The target is the flagellar biosynthesis repressor FlbT from an unclassified Tardiphaga.

Target sequence: MPLKMTLEPQEWFMVGDTKVVNIWNEKAKLRIDGAAPILRQAHTMSEQDTDTPAKRVYLAVQLLYLGMTSNPEKYFILVESLLKENPAAGDTVRKANEQVAAGSYYGALREYRKIIEPRTALDIGG

Starting minibinder: DNNYETQDISDPVLKAIEKKYGIEIIRAQRDEKKGWYLMLVRKKGRTYLALLTPNGIRFAPAAASSSQ

A model of the two together, with the target as the first chain:
Amino acid sequence: MPLKMTLEPQEWFMVGDTKVVNIWNEKAKLRIDGAAPILRQAHTMSEQDTDTPAKRVYLAVQLLYLGMTSNPEKYFILVESLLKENPAAGDTVRKANEQVAAGSYYGALREYRKIIEPRTALDIGG
Amino acid sequence: DNNYETQDISDPVLKAIEKKYGIEIIRAQRDEKKGWYLMLVRKKGRTYLALLTPNGIRFAPAAASSSQ
């Protein structure tokens, strides 16, 4: 199924290990056909920003998702560290592990965003 | 790219893995280039993500929402 997205000026997304940037001075609307892994700039973790165990796990999954590594061993190490530092992440890890085992690294990224990106006050005020 | 291919859990190779490591394989994928297995398994009533390489098997716990 094709993916549709809108990019602000200078906004980018990843297609595998390749970055695509809107270098125009207006919004760009794109339709992307194919099975390549896509990740928007807003959901991309850089190594310099991994200041929590959850962010370090997120980056490990990101590298697997984007095909920058095929070796999941670091994920196993980092998940153990996450659970030691934050036992409350257990349900998130369970769901993410099910996604990983099902071949859905993107689904695992979505699970970990739930504990990296806390819900906003909008959910409280309605 | 992701080289993992979904495996049929009735596969004799997977059955041998279950017997060798004392696990029940719920779901398995195989990296066709390296021959590694990435699996969802049950062992002693708990569910784990497991990675099998030539160096052995490694487990990451699934969360304890239904654990003891």
């Amino acid at each position: 199924m094709p993916l549709k997205m809108t990019l602000e000026p200078q906004e980018w997304f990843m297609v595998g290990d390749t970055k695509v940037v809107n270098i125009w001075n207006e919004k760009a609307k794109l339709r992307i056909d194919g099975a390549a892994p896509i990740l928007r700039q807003a959901h991309t973790m850089s190594e310099q920003d991994t200041d929590t165990p959850a962010k370090r796990v997120y980056l490990a999954v990101q590298l697997l998702y984007l095909g920058m590594t095929s070796n999941p061993e670091k994920y196993f190490i980092l998940v153990e560290s996450l659970l030691k530092e934050n036992p409350a992440a257990g349900d998130t890890v369970r769901k993410a592990n099910e996604q990983v085992a099902a071949g859905s690294y993107y689904g695992a990224l979505r699970e970990y965003r739930k504990i990296i990106e806390p819900r906003t006050a909008l959910d409280i005020g309605g | 790219d992701n080289n993992y291919e979904t495996q049929d859990i009735s596969d004799p190779v997977l059955k041998a893995i279950e017997k060798k490591y004392g696990i029940e394989i719920i779901r398995a994928q195989r990296d066709e280039k390296k021959g590694w297995y990435l699996m969802l398994v049950r062992k002693k009533g708990r569910t784990y993500l497991a990675l099998l390489t030539p160096n052995g098997i490694r487990f990451a716990p699934a969360a304890a929402s239904s654990s003891q």

Every structure and change in binding described here is a computational prediction, unconfirmed by measurement.

How do the binder replacements Asp1Gly and Asn2Glu rate for predicted binding? Neutral, most likely. Position 1 still only grazes target Gly67, and the new contact of Glu2 with target Tyr105 seems to add little. The starting design remains the template, the best design so far, on which each round builds.

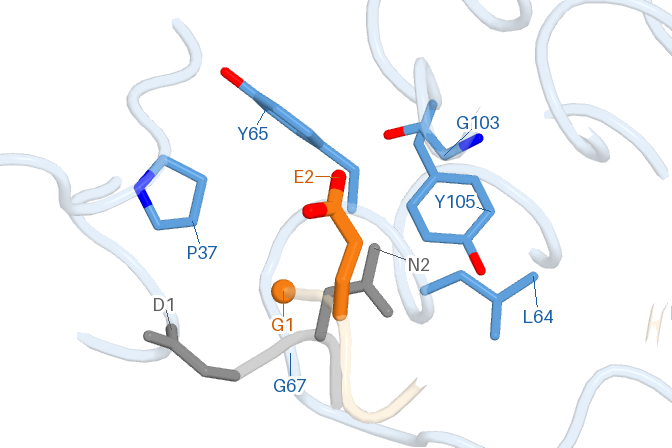
Asp1Gly and Asn2Glu near target Gly67 and Tyr105, with old side chains gray, new ones orange and target residues blue. The close-ups each come from a single predicted structure, whose polar contacts are dashed; the text goes by what most predictions agree on, which may be fewer bonds.

In the model, do Tyr4Leu and Leu49Lys tighten or loosen the complex? They loosen it greatly, and no reliable pose emerges. Binder Leu49, on strand 3, sits against target Tyr75, Phe76, Asn97, Val100 and Ala101. Burying a charge there is probably costlier than changing the peripheral Tyr4.

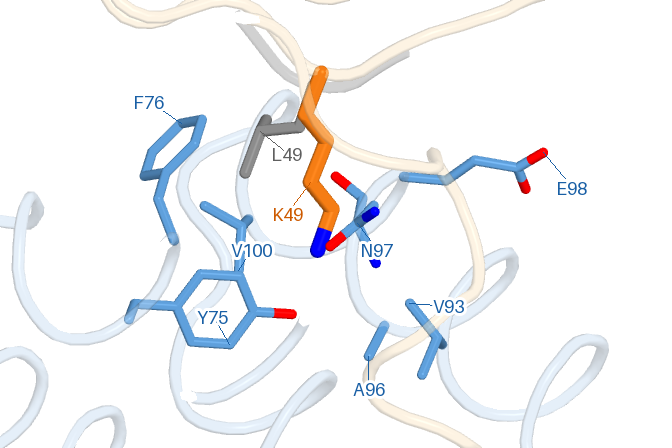
Leu49Lys, overlaid on the template's pose, near target Tyr75, Phe76 and Val100.

Imagine the template with only Lys34Gln and Leu40Ile changed: how would its affinity compare? Much lower, by prediction. Loop residue 34 loses its hydrogen bonds to target Ser70, while residue 40, on strand 2, keeps target Ala101 but loses Glu98. Either loss could matter.

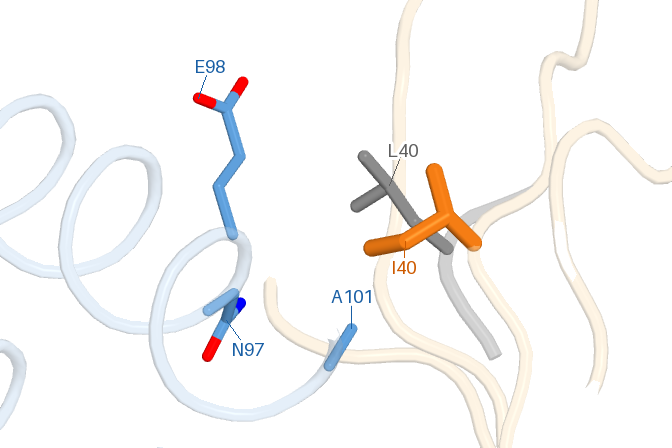
Leu40Ile beside target Asn97, Glu98 and Ala101.

How do Asp31Glu and Leu38Phe rate? Very harmful to predicted binding. The ring on strand 2 adds target Pro72 to its contacts with Phe76 and Val100, but hydrogen bonds to the target backbone at Val100 and Ser70 disappear. Extra bulk may displace its neighbours, though Glu31 also loses a faint contact with target Ser70.

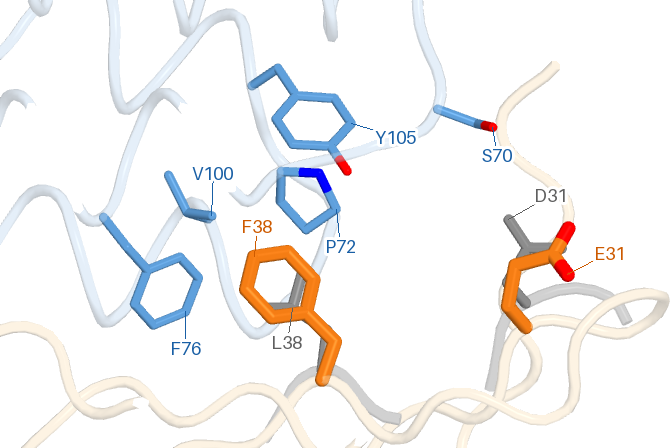
Leu38Phe and Asp31Glu with target Ser70, Pro72, Phe76 and Val100.

Do Arg27Ala and Ala50Leu tighten or loosen the modelled complex? They loosen it. Shortening residue 27, on strand 1, keeps target Ala101 but gives up Ala102. Leu50 only brushes target Phe76, as alanine does, so it apparently offers no compensation.

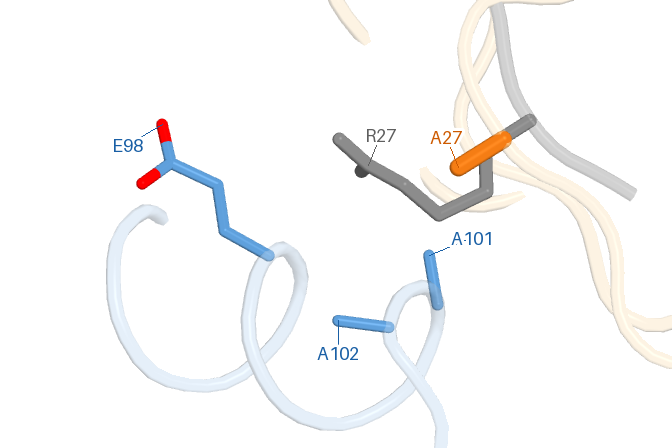
Arg27Ala beside target Glu98, Ala101 and Ala102.

How would a version with Leu49Gly and Ala60Lys compare with the template? Its predicted affinity is far lower, with no dependable pose. Glycine removes the leucine that fits between target Phe76 and Val100, and lysine brings charge to strand 4 beside the same ring. Both plausibly spoil this nonpolar patch.

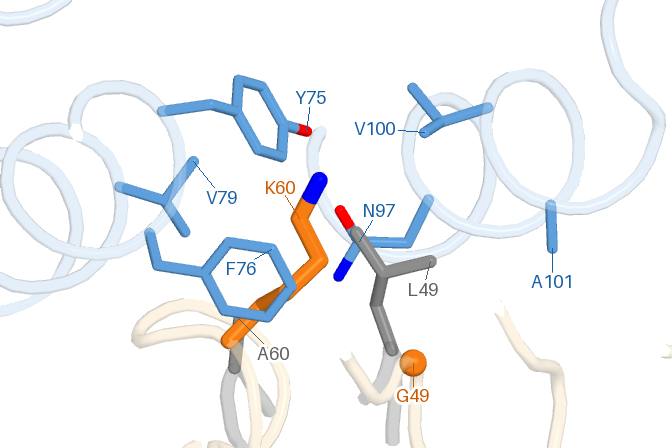
Leu49Gly and Ala60Lys, overlaid on the template's pose, near target Phe76, Val79 and Val100.

How do Ala50Lys and Ala62Val rate? Strongly harmful, the model suggests. Loop residue 62 trades packing against target Arg94 for a glancing contact with Asn97, while residue 50 stays marginal. Binder Gln29 also loses its hydrogen bond to target Val100, but these changes hardly explain so large a drop.

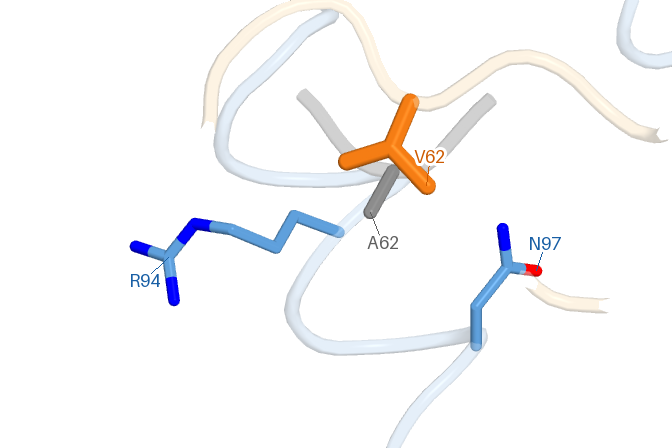
Ala62Val with target Arg94 and Asn97.

Is the computed complex tighter or looser with Leu49Tyr and Ala63Gly? Much looser, and its pose is uncertain. Tyrosine may be too large for leucine's place against target Phe76 and Val100. Glycine could also slacken a loop that skims target Arg94.

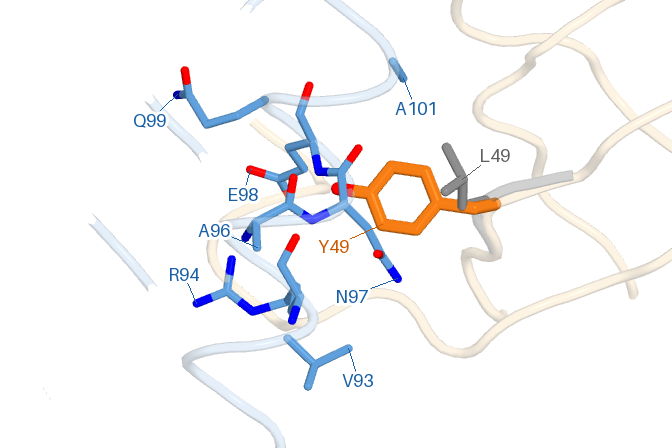
Leu49Tyr, overlaid on the template's pose, near target Asn97, Glu98 and Ala101.

Suppose the template carries Leu51Ala and Arg58Pro: what happens to affinity? It is predicted to fall, and the binder docks differently. Residue 51, on strand 3, leaves target Pro72, Glu73 and Phe76 for Ala101. Residue 58 loses its packing and its salt bridge to target Glu73, and proline, lacking a backbone NH, may distort strand 4.

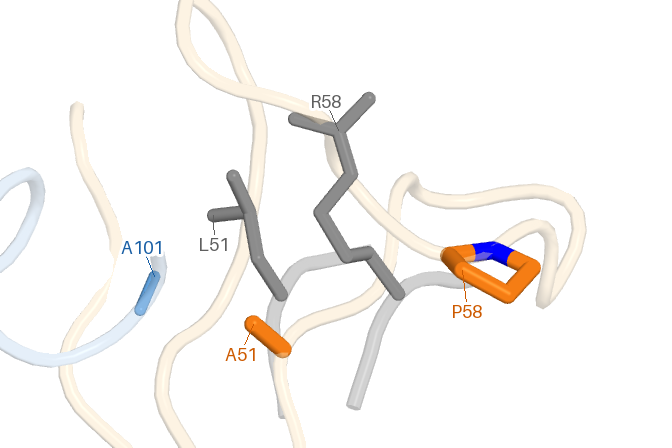
Leu51Ala and Arg58Pro with target Ala101, the old binder overlaid on the new pose.

How do Leu40Asn and Arg58Leu rate? Very harmful, by prediction. Leu58 keeps contact with target Phe76 but cannot form the salt bridge to Glu73, and Asn40 no longer reaches target Glu98. This round cannot separate the two costs.

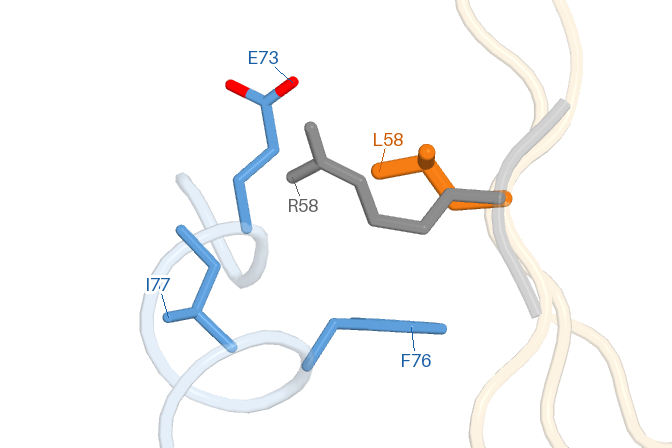
Arg58Leu beside target Glu73, Phe76 and Ile77.

Do Trp36Met and Ala64Ser tighten or loosen the modelled complex? They tighten it, and both enter the template. On strand 2, methionine keeps target Asn71 but drops Pro72 and Glu73, while position 64 still makes no lasting contact. The gain may come from the binder resettling: its Thr53 now meets target Glu73, and its Ala63 forms a backbone hydrogen bond with target Arg94.

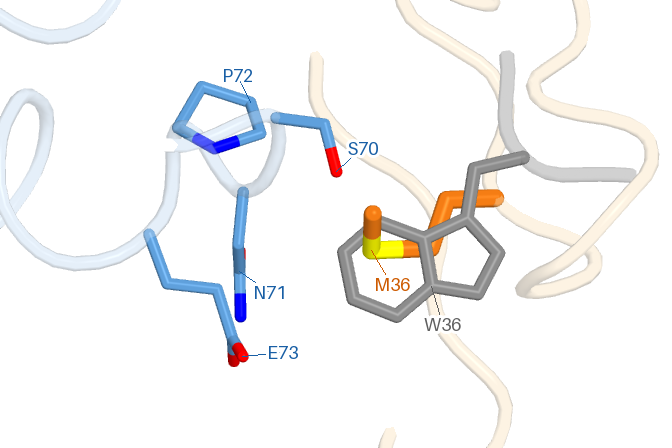
Trp36Met near target Asn71, Pro72 and Glu73.

Imagine adding Gln29Arg and Ala60Leu: how would affinity compare? It is predicted to be higher, so both are kept. Where glutamine bonds only to the backbone of target Ala101, Arg29 on strand 1 also hydrogen-bonds to the Val100 backbone and Tyr105. Leu60 extends alanine's contact with target Phe76 to Tyr75, Val79 and Asn97, probably filling spare nonpolar space. Binder Arg58 also gains a salt bridge to target Glu80.

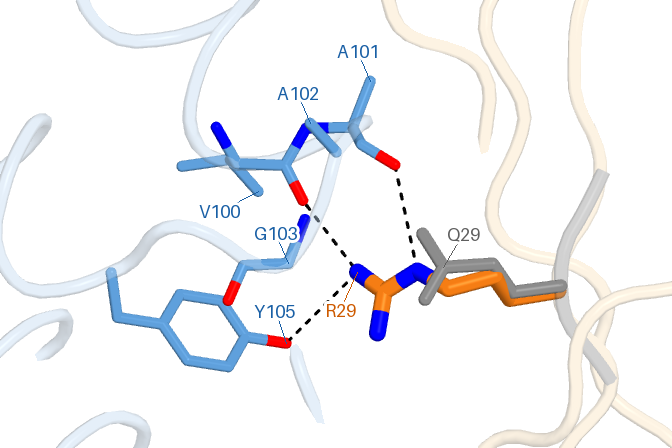
Gln29Arg with target Val100, Ala101 and Tyr105.

How do Tyr4Trp and Asp31Asn rate for predicted binding? Beneficial, most likely, and both join the template. Trp4 retains the loop's hydrogen bond to the backbone of target Ser70 and now rests on Pro72, a good partner for an aromatic ring. Residue 31 still only grazes target Ser70, although removing its charge may contribute.

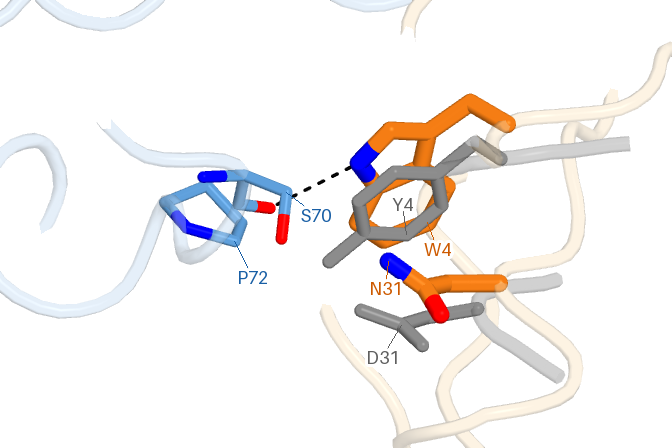
Tyr4Trp and Asp31Asn beside target Ser70 and Pro72.

Do Met36Ser and Leu60Val tighten or loosen the complex? Neither; modelled binding is about the same, and the template stays. Ser36 lets go of target Glu73. Val60 loses target Tyr75 but keeps Phe76, Val79 and Glu80, and its backbone bonds to Asn97, so a smaller nonpolar residue seems adequate.

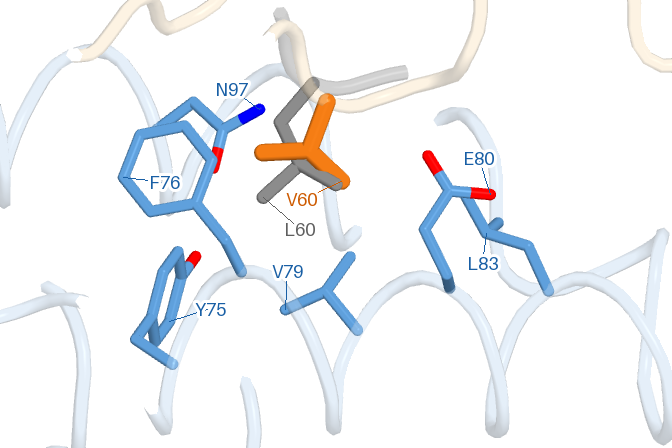
Leu60Val among target Phe76, Val79, Glu80 and Asn97.

How would a version with Ala50Pro and Leu51Arg compare? Its expected affinity is far lower, and the model cannot place it reliably. Proline may disrupt strand 3, while arginine puts a long, charged side chain where leucine covers target Pro72 and Phe76.

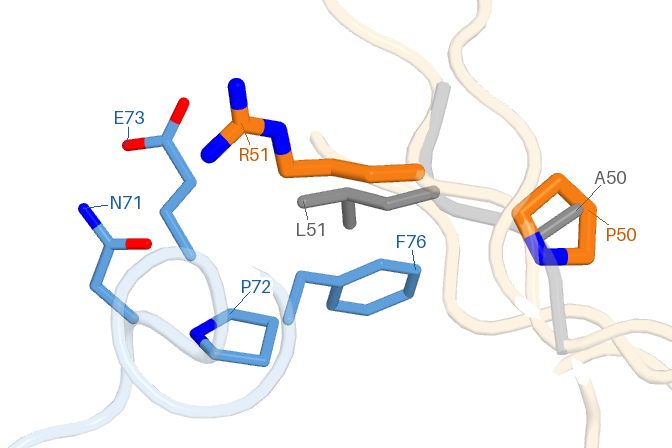
Leu51Arg and Ala50Pro, overlaid on the template's pose, near target Pro72, Glu73 and Phe76.

How do Leu40Val and Leu60Gln rate? Very harmful to computed binding. Gln60 hydrogen-bonds to target Asn97 and the Phe76 backbone but loses Tyr75 and Glu80; those bonds may not repay burying a polar group. Residue 40 also shifts from target Glu98 to Ala101, and binder Arg29 loses its bond to target Tyr105.

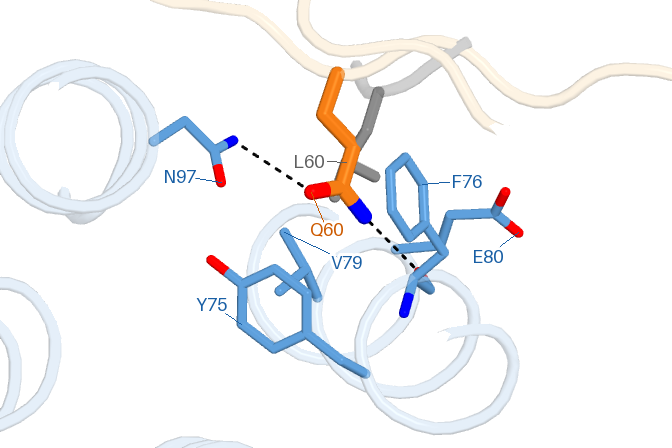
Leu60Gln among target Tyr75, Phe76, Val79 and Asn97.

Is the modelled complex tighter or looser with Asn2Asp and Leu51Ile? It is roughly unchanged, and neither is kept. Previously free, residue 2 hydrogen-bonds to target Ser70. Ile51 loses target Glu73 but preserves the nonpolar contacts with Pro72 and Phe76, which may be enough.

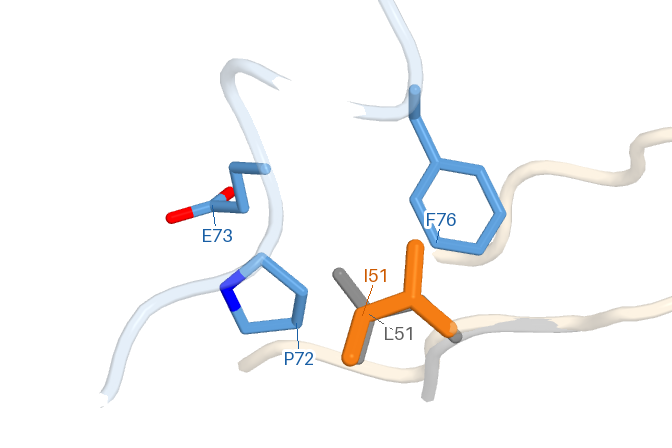
Leu51Ile beside target Pro72, Glu73 and Phe76.

Suppose Leu51Ile comes with Thr53Asp instead: how would affinity compare? It is predicted to be lower than the template's. Ile51 packs as in the previous round, so suspicion falls on Asp53, on strand 3. It replaces threonine's light touch on target Glu73 with a nearby like charge, and binder Arg58 switches its salt bridge from target Glu80 to Glu73.

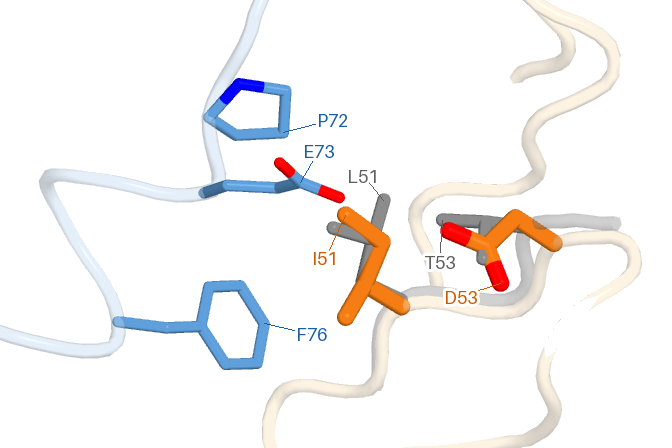
Leu51Ile and Thr53Asp with target Pro72, Glu73 and Phe76.

How do Trp4Met and Leu51Lys rate for predicted binding? Harmful, most likely. Met4 gives up tryptophan's hold on target Ser70 and Pro72. Lys51 keeps leucine's packing partners and adds a salt bridge to target Glu73, apparently too little to offset the lost ring or the cost of partly burying a charge.

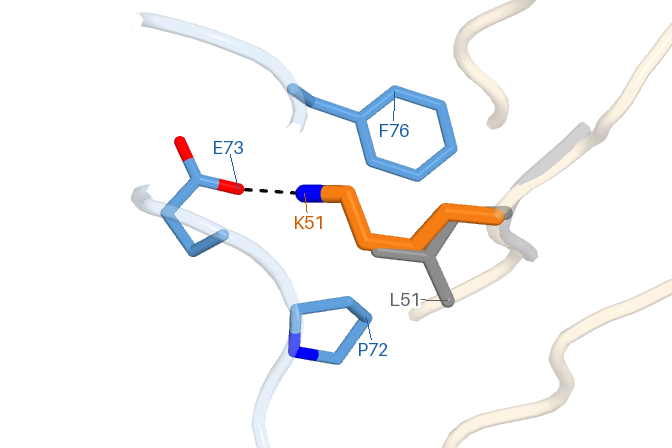
Leu51Lys beside target Pro72, Glu73 and Phe76.

Which design is best overall? The template carrying Tyr4Trp, Gln29Arg, Asp31Asn, Trp36Met, Ala60Leu and Ala64Ser, which is predicted to bind far better than the starting design and has a confidently modelled interface.

Its sequence: DNNWETQDISDPVLKAIEKKYGIEIIRARRNEKKGMYLMLVRKKGRTYLALLTPNGIRFLPAASSSSQ

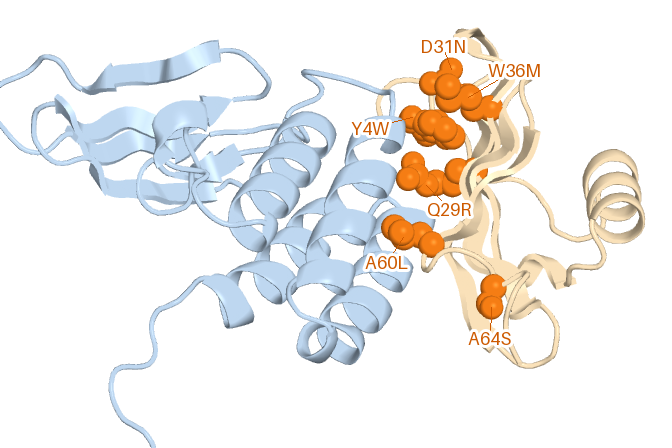
The whole complex, with the target pale blue, the binder pale orange and side chains that differ from the start as orange spheres.

What does this target want from a binder? Because replacements come in pairs, individual roles are inferred. The predictions favor medium-sized nonpolar side chains around target Phe76: leucine at binder positions 38, 49, 51 and 60, with isoleucine apparently tolerated at 51 and valine at 60. Around that core, they favor binder Trp4 against target Ser70 and Pro72, Arg29 bonding to target Val100, Ala101 and Tyr105, and Arg58 pairing with a target glutamate. They also favor keeping binder Arg27, Lys34 and Leu40, whereas position 36 seems not to need a large ring.

The predictions argue against charge, glycine or a bulky ring at binder position 49, extra bulk at 38, polar or charged side chains at 51 and 60, proline in the contacting strands, and negative charge beside target Glu73.